A phenylalanine on a helix near the N-terminus is the most distinctive residue of this site on the bacterial ribonuclease VapC, where nonpolar side chains mix with glutamates and lysines.

Target sequence: MRRIAIDTNIYISFKLNDQNVVEALRDCDLIGVDITVIAELFSGFSLGAKEKKNRQELEAFLNTPRVEVLLHDLETADYYALIVKKLKAKGRPIPTNDIWIAANAMKHGLALYSFDNHFEEIEGLLLLSTIRNDA

Starting nanobody: EVQLVESGGGLVQPGGSLTLSCAASGFEFLVYLMAWYRQAPGKKRELVAGINFNGWTEYADSVKGRFTISRDNAKNSVYLQMNSLRAEDTAVYYCAALQKYGLGRPRGAYWGQGTLVTVSS

Backbone model:
């Protein structure tokens, strides 16, 4: 059974009713939403015309029993530092927010569901594979 | 004023069925996780089933396949269809409206008064 974390774009795709994303999330036992993802969503909502509606929709999603907000702590910071060290050694920079999301997913033992291939650069991060259908 | 009013409890034989209903008013129904909890004598209150705004459900392992939760957002109502009832399902059943993250709203829960379900020969 799948225990995952999601990034901001996966939530947006769910909100826009992307069938593959909706089905993938429905089948999960746990969906972790990092506080960094929530901050990105709030920031995006505040720049748009539908902030109140968008916040209500996020609130309803977060109230789903399988959905948990993931906070940062000192252990998250340890994972963050390890990721930064390894990325610098490889010369492969990624955005700071993505490092936080990855660090907290690793701390919680969650596979990250994301469309972004740059997460493949993070050693030790579990990634949710896309399942292809034959039909 | 927030109200959650349960109905449909009663005495039923093992293997029987009941439908519980919960009518909600006084709050923004759509945002809340709606749930049924139960409490048997001498035991702590436990989640039976929950249903979010999008119709996603969660069930206690002990009731999976026998109970079905549903909600009608237009009528602010929640239902629990209980089939294949067993003696261990005997409990007071509570309707709840839950908000676990206070995103600008009061956190916590609203609870109904409860409805008794007795499964006995």
């Amino acid at each position: 059974m799948r225990r995952i974390a999601i990034d901001t774009n996966i939530y947006i795709s769910f909100k826009l009713n992307d069938q593959n994303v909706v089905e993938a999330l429905r089948d999960c036992d746990l969906i972790g939403v990092d506080i960094t993802v929530i901050a990105e969503l709030f920031s995006g909502f505040s720049l748009g015309a539908k902030e109140k509606k968008n916040r209500q929709e996020l609130e309803a999603f977060l109230n789903t029993p399988r959905v948990e907000v993931l906070l940062h702590d000192l252990e998250t910071a340890d994972y963050y530092a390890l990721i930064v060290k390894k990325l610098k050694a490889k010369g492969r920079p990624i955005p700071t927010n993505d490092i936080w999301i990855a660090a907290n997913a690793m701390k919680h033992g969650l596979a990250l569901y994301s469309f972004d291939n740059h997460f493949e650069e993070i050693e030790g991060l579990l990634l949710l594979s896309t399942i292809r259908n034959d039909a | 004023e927030v109200q959650l009013v349960e109905s449909g409890g009663g005495l039923v034989q093992p293997g029987g069925s009941l439908t519980l209903s919960c009518a909600a008013s006084g709050f923004e129904f759509l945002v809340y996780l709606m749930a049924w909890y139960r409490q048997a004598p001498g035991k702590k209150r436990e989640l039976v089933a929950g249903i979010n705004f999008n119709g996603w459900t969660e069930y206690a392992d002990s009731v999976k396949g026998r109970f079905t939760i549903s909600r009608d957002n237009a009528k602010n109502s929640v239902y629990l269809q209980m089939n294949s009832l067993r003696a261990e399902d005997t409990a007071v059943y509570y309707c709840a409206a839950l908000q676990k993250y206070g995103l600008g709203r009061p956190r916590g829960a609203y609870w109904g008064q409860g409805t008794l379900v007795t499964v006995s020969s």

The structures and outcomes here were all computed, with no binding measurements behind them. Each design made one replacement in the template, meaning the best nanobody up to that point.

Put simply, Val31→Phe in CDR1 was predicted to make the binder stick less tightly. Neither version could be placed reliably on the target, so contacts could not explain the drop. The starting sequence remained the template.

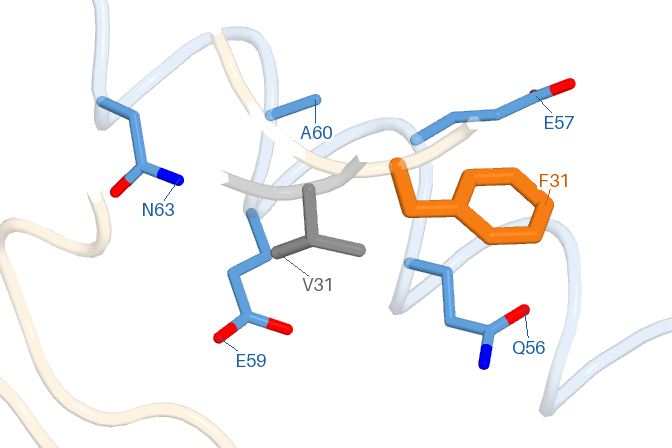
Val31→Phe near target Gln56, Glu59, Ala60 and Asn63, with the old side chain gray, the new one orange and target residues blue. These views use one predicted model apiece and draw its polar contacts as dashes; only those that persist from model to model count as bonds in the text.

The predicted consequence of Val31→Pro was greatly strengthened binding. The complex now had a well-defined pose, with Pro31 against target Gln56 and Glu59 and its backbone hydrogen-bonded to target Asn63 and the Ala60 backbone. Proline restricts backbone rotation, which may have held CDR1 in a shape suited to this helix. This design became the template.

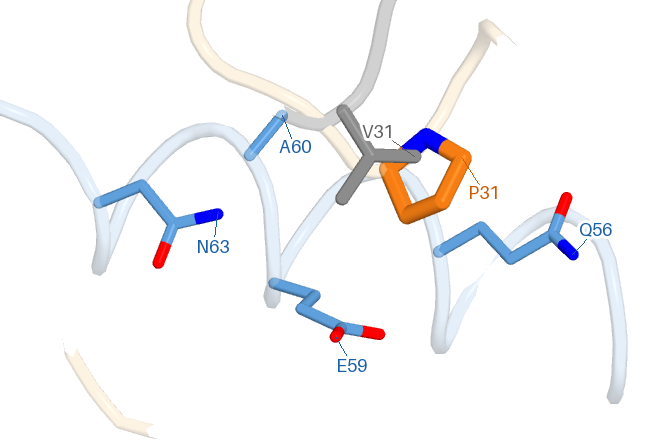
Val31→Pro beside target Gln56, Glu59, Ala60 and Asn63.

The computed binding call for Leu30→Val in CDR1 was a large loss. Leucine had rested on target Lys53, Gln56 and Glu57, whereas valine only grazed Ala60. Binder Pro31 and Asn52 also lost hydrogen bonds to the target backbone, suggesting that the short, beta-branched side chain unsettled this template's wider fit.

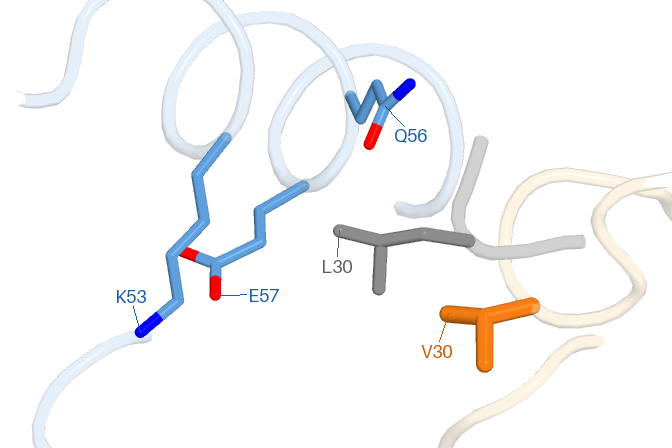
Leu30→Val with target Lys53, Gln56 and Glu57.

The Phe53→His design was predicted to bind far less strongly than the template. This CDR2 phenylalanine had touched target Phe14, Lys15, Glu57 and Ala60. Histidine kept only Ala60, and binder Leu30 lost its packing too. A smaller, more polar ring was probably a poor partner for the nonpolar parts of those residues.

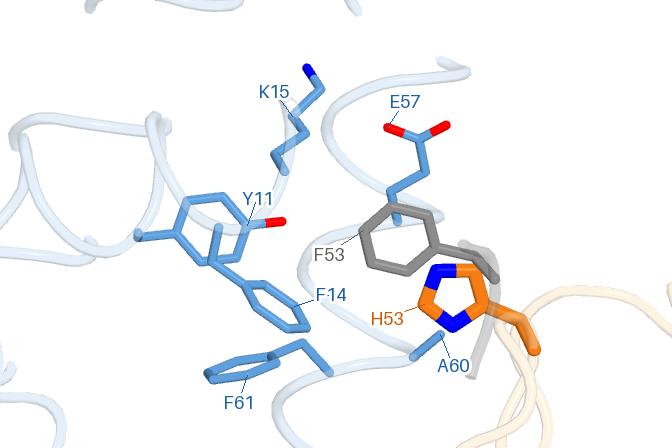
Phe53→His among target Phe14, Lys15, Glu57 and Ala60.

In short, Leu103→Gly in CDR3 made the modelled binder hold on much less tightly. Leucine had lain against target Glu59, and with glycine no reliable pose emerged. Losing the side chain and loosening the loop could both have contributed.

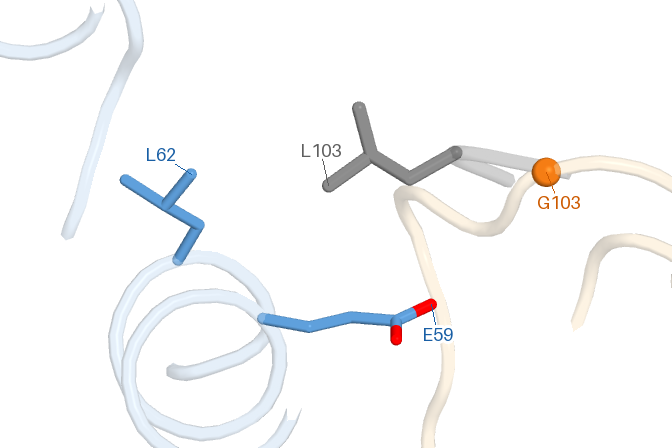
Leu103→Gly near target Glu59 and Leu62.

For Gln99→Thr in CDR3, the expected consequence was greatly weakened binding. Glutamine had hydrogen-bonded to target Glu59 and Asn63, while threonine hardly reached either. Its hydroxyl can form such bonds, but probably sat too close to the backbone.

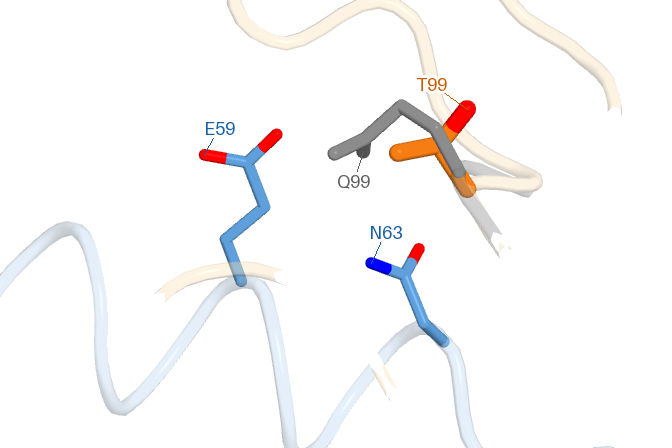
Gln99→Thr with target Glu59 and Asn63.

The call for Tyr101→Leu in CDR3 was a large loss of predicted affinity. Tyrosine had covered target Leu62 and Val69 while hydrogen-bonding to Glu68 and the Val69 backbone. Leucine kept the Leu62 contact and gained a backbone hydrogen bond to target Asn63, but let go of the strand carrying Glu68 and Val69, presumably for lack of the ring's reach and its hydroxyl.

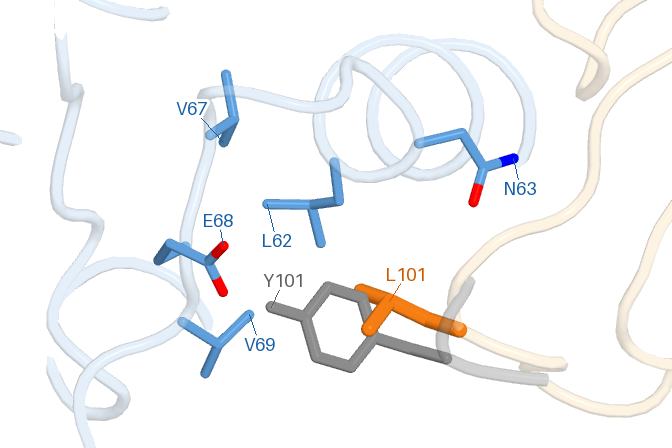
Tyr101→Leu beside target Leu62, Asn63, Glu68 and Val69.

With Glu28→Thr in CDR1, the nanobody was expected to bind about as strongly as the template. Glutamate's salt bridge to target Lys52 and hydrogen bond to Gln56 gave way to a faint touch on Gln56. Such polar pairs compete with water, which may explain the lack of a clear penalty. The template kept Glu28.

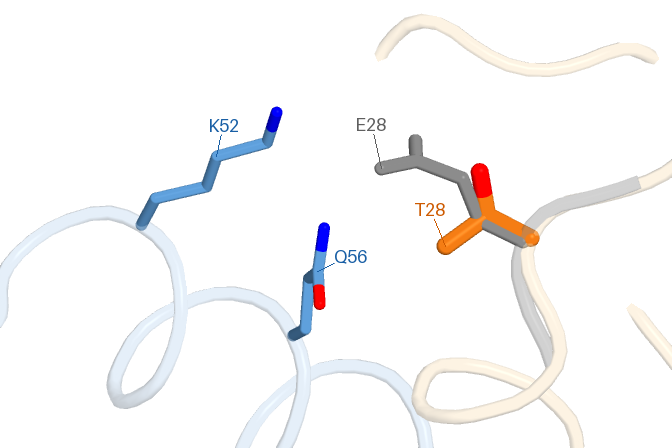
Glu28→Thr with target Lys52 and Gln56.

Put simply, Gln99→Asn loosened the predicted grip. The shorter amide kept the hydrogen bond to target Asn63 but lost Glu59, and binder Glu28 and Leu30 lost contacts while others formed at target Ala60 and Thr64. Together with the threonine result, this suggested that bridging Glu59 and Asn63 took glutamine's length.

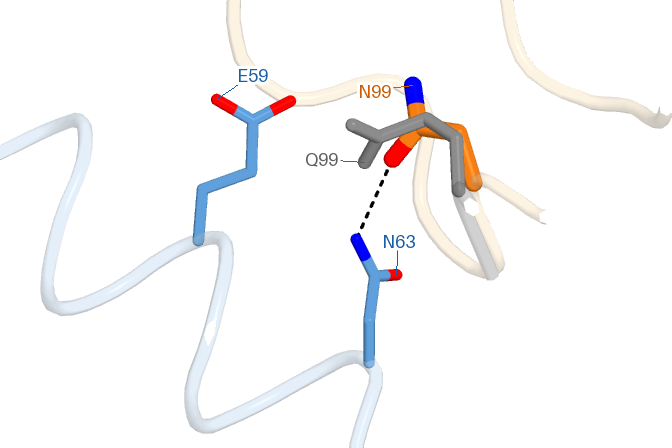
Gln99→Asn beside target Glu59 and Asn63.

The computed consequence of Asn54→Phe in CDR2 was strengthened binding. Asparagine had touched target Phe14 and hydrogen-bonded to its backbone and to Asn17. Phenylalanine instead nestled among target Phe14, Lys15, Glu57, Ala60 and Phe61, and binder Trp56 picked up target Thr64. Burying a ring in this aromatic patch apparently outweighed the lost hydrogen bonds, including the one from binder Pro31 to target Ala60. Phe54 joined Pro31 in the template.

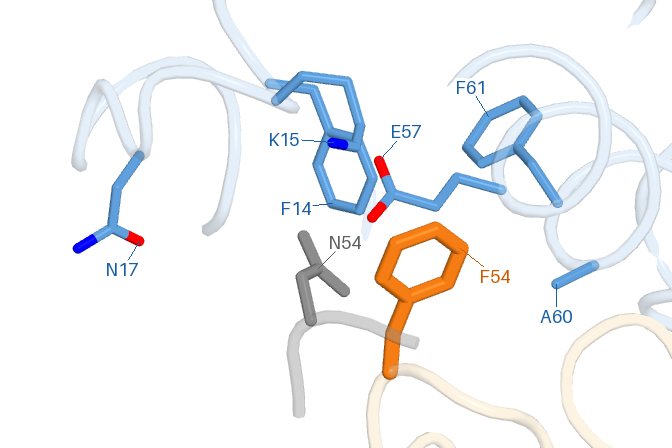
Asn54→Phe among target Phe14, Lys15, Asn17, Glu57, Ala60 and Phe61.

The predicted binding call for Arg105→Asn in CDR3 was a loss. Arginine had lain along target Glu59 and formed a salt bridge with it, whereas short, neutral asparagine made only slight contact. Binder Gln99 also lost its hydrogen bond to target Asn63. Charge and reach probably both mattered.

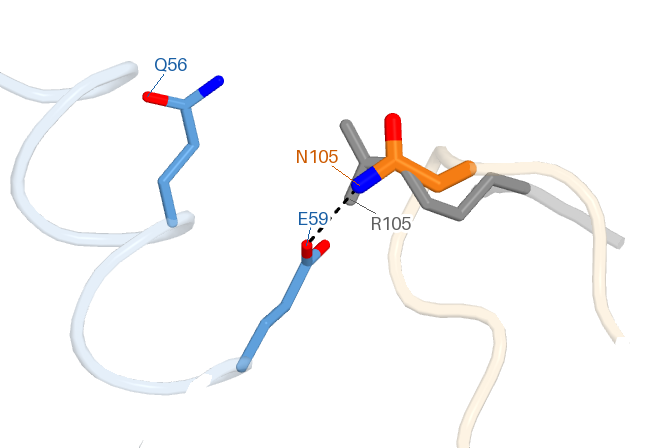
Arg105→Asn near target Gln56 and Glu59.

The Leu30→Asp design was modelled as binding about as strongly as the template, which kept leucine. Packing against target Gln56 and Glu57 gave way to a glancing contact with Ala60, much as with valine, so these contacts did not explain the different outcomes. Aspartate was tried with Phe54 present, which may have made position 30 less important.

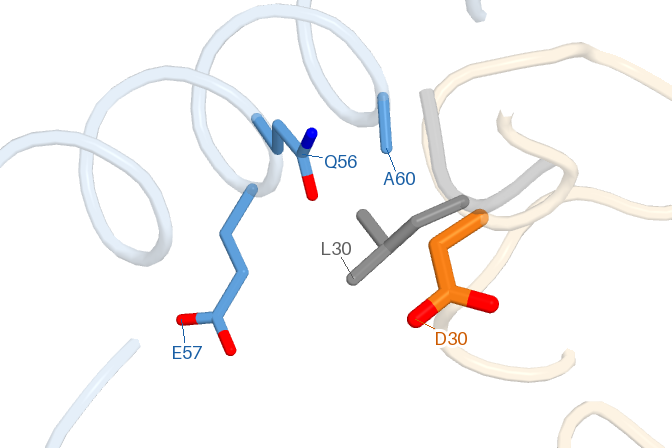
Leu30→Asp with target Gln56, Glu57 and Ala60.

In plain terms, Phe53→Glu was predicted to make the binder stick far less tightly. The ring had leaned on target Glu57 in this template, while glutamate met Ala60 instead, and binder Glu28 and Leu30 lost contacts. Repulsion from target Glu57 may have contributed, though the histidine result pointed to a broader preference for a nonpolar ring.

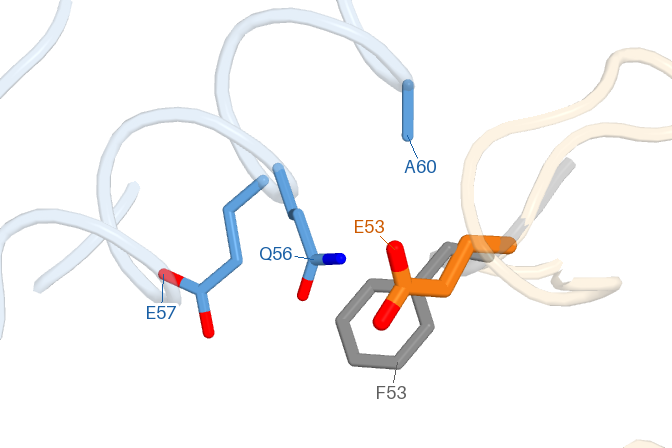
Phe53→Glu beside target Gln56, Glu57 and Ala60.

The expected consequence of Glu28→Asp was weakened binding. The shorter acid kept the hydrogen bond to target Gln56 but lost the salt bridge to Lys52. Threonine had lost that bridge without clear cost in an earlier template, so this was an incomplete explanation.

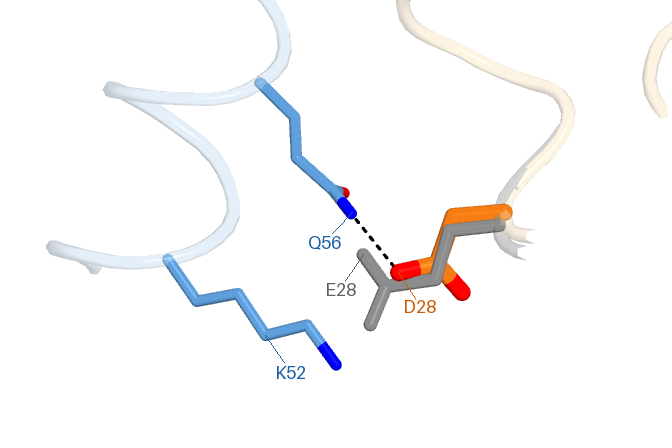
Glu28→Asp with target Lys52 and Gln56.

For Trp56→Tyr in CDR2, the computed binding call was a large loss. Tryptophan had spanned target Phe14, Phe61, Thr64 and Arg66. Tyrosine merely brushed the last two, and binder Phe54 lost contact with target Lys15. The broad indole was probably needed to reach the target's phenylalanines.

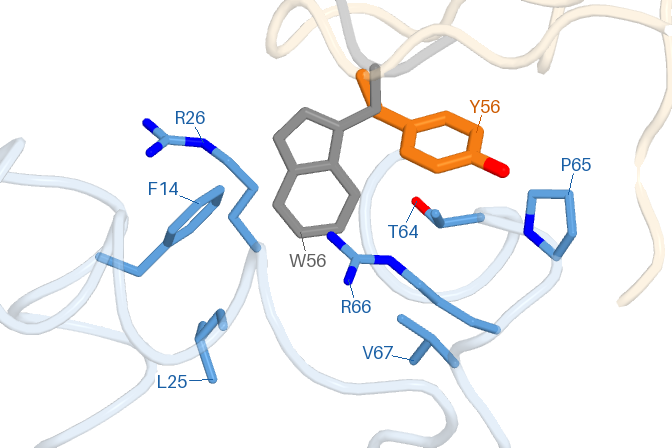
Trp56→Tyr near target Phe14, Leu25, Thr64 and Arg66.

The Pro31→Leu design was predicted to bind much less strongly than the template. Leucine still touched target Gln56 but lost Glu59 and the backbone hydrogen bond to Asn63, and binder Glu28 and Leu30 lost contacts as well. With valine and phenylalanine also faring poorly, proline's backbone constraint seemed to count for more than hydrophobicity.

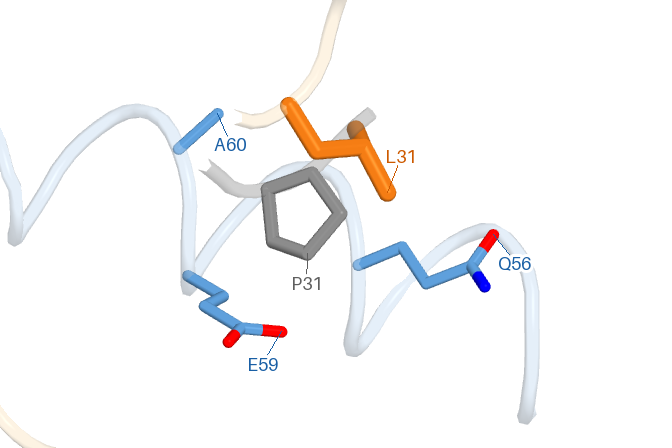
Pro31→Leu beside target Gln56, Glu59 and Ala60.

Put simply, Leu33→Tyr in CDR1 tightened the modelled binding. Leucine had touched only target Pro65 in this template, while tyrosine reached both Pro65 and Asn63. Aromatic rings often sit well against proline, and the wider coverage may have more than offset binder Glu58 losing its own Pro65 contact. The replacement was kept.

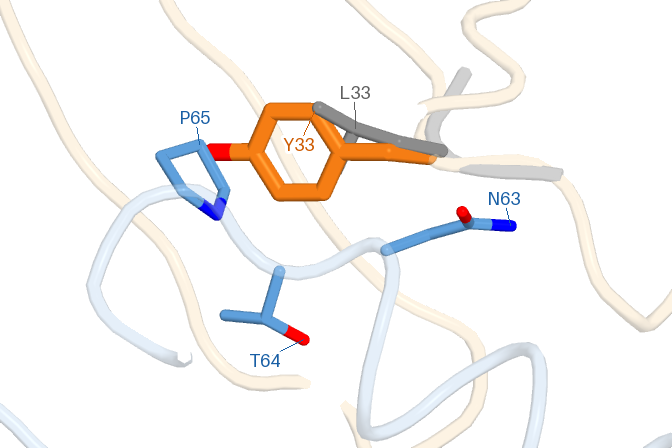
Leu33→Tyr with target Asn63, Thr64 and Pro65.

The best design overall combined Val31→Pro, Leu33→Tyr and Asn54→Phe, and its predicted binding ranked far above that of the start.

Final sequence: EVQLVESGGGLVQPGGSLTLSCAASGFEFLPYYMAWYRQAPGKKRELVAGINFFGWTEYADSVKGRFTISRDNAKNSVYLQMNSLRAEDTAVYYCAALQKYGLGRPRGAYWGQGTLVTVSS

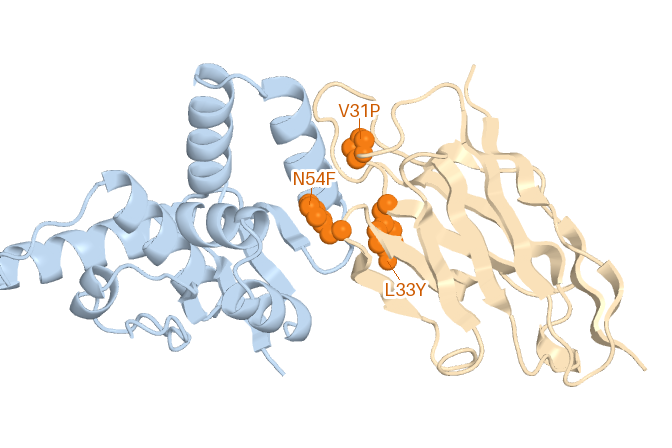
The final complex, with the target pale blue, the binder pale orange and the side chains that differ from the start as orange spheres.

For this target, the predictions favored large aromatic side chains in CDR2: Phe54 and Trp56 over target Phe14 and Phe61, with Phe53 against target Glu57. In CDR1 they favored a rigid Pro31 beside target Glu59 and Asn63, and Tyr33 on target Pro65. In CDR3 they favored long side chains around target Glu59, namely the Gln99 amide, nonpolar Leu103 and positive Arg105, with Tyr101 reaching the target strand. Binder Lys100 also hydrogen-bonded to the target backbone and paired with Glu68, though it was never varied.

Binder positions 28 and 30 were more forgiving, but only of some replacements. The changes the predictions argued against were polar residues at 53, a smaller ring at 56, giving up proline at 31, and shortening the CDR3 side chains that reached the target.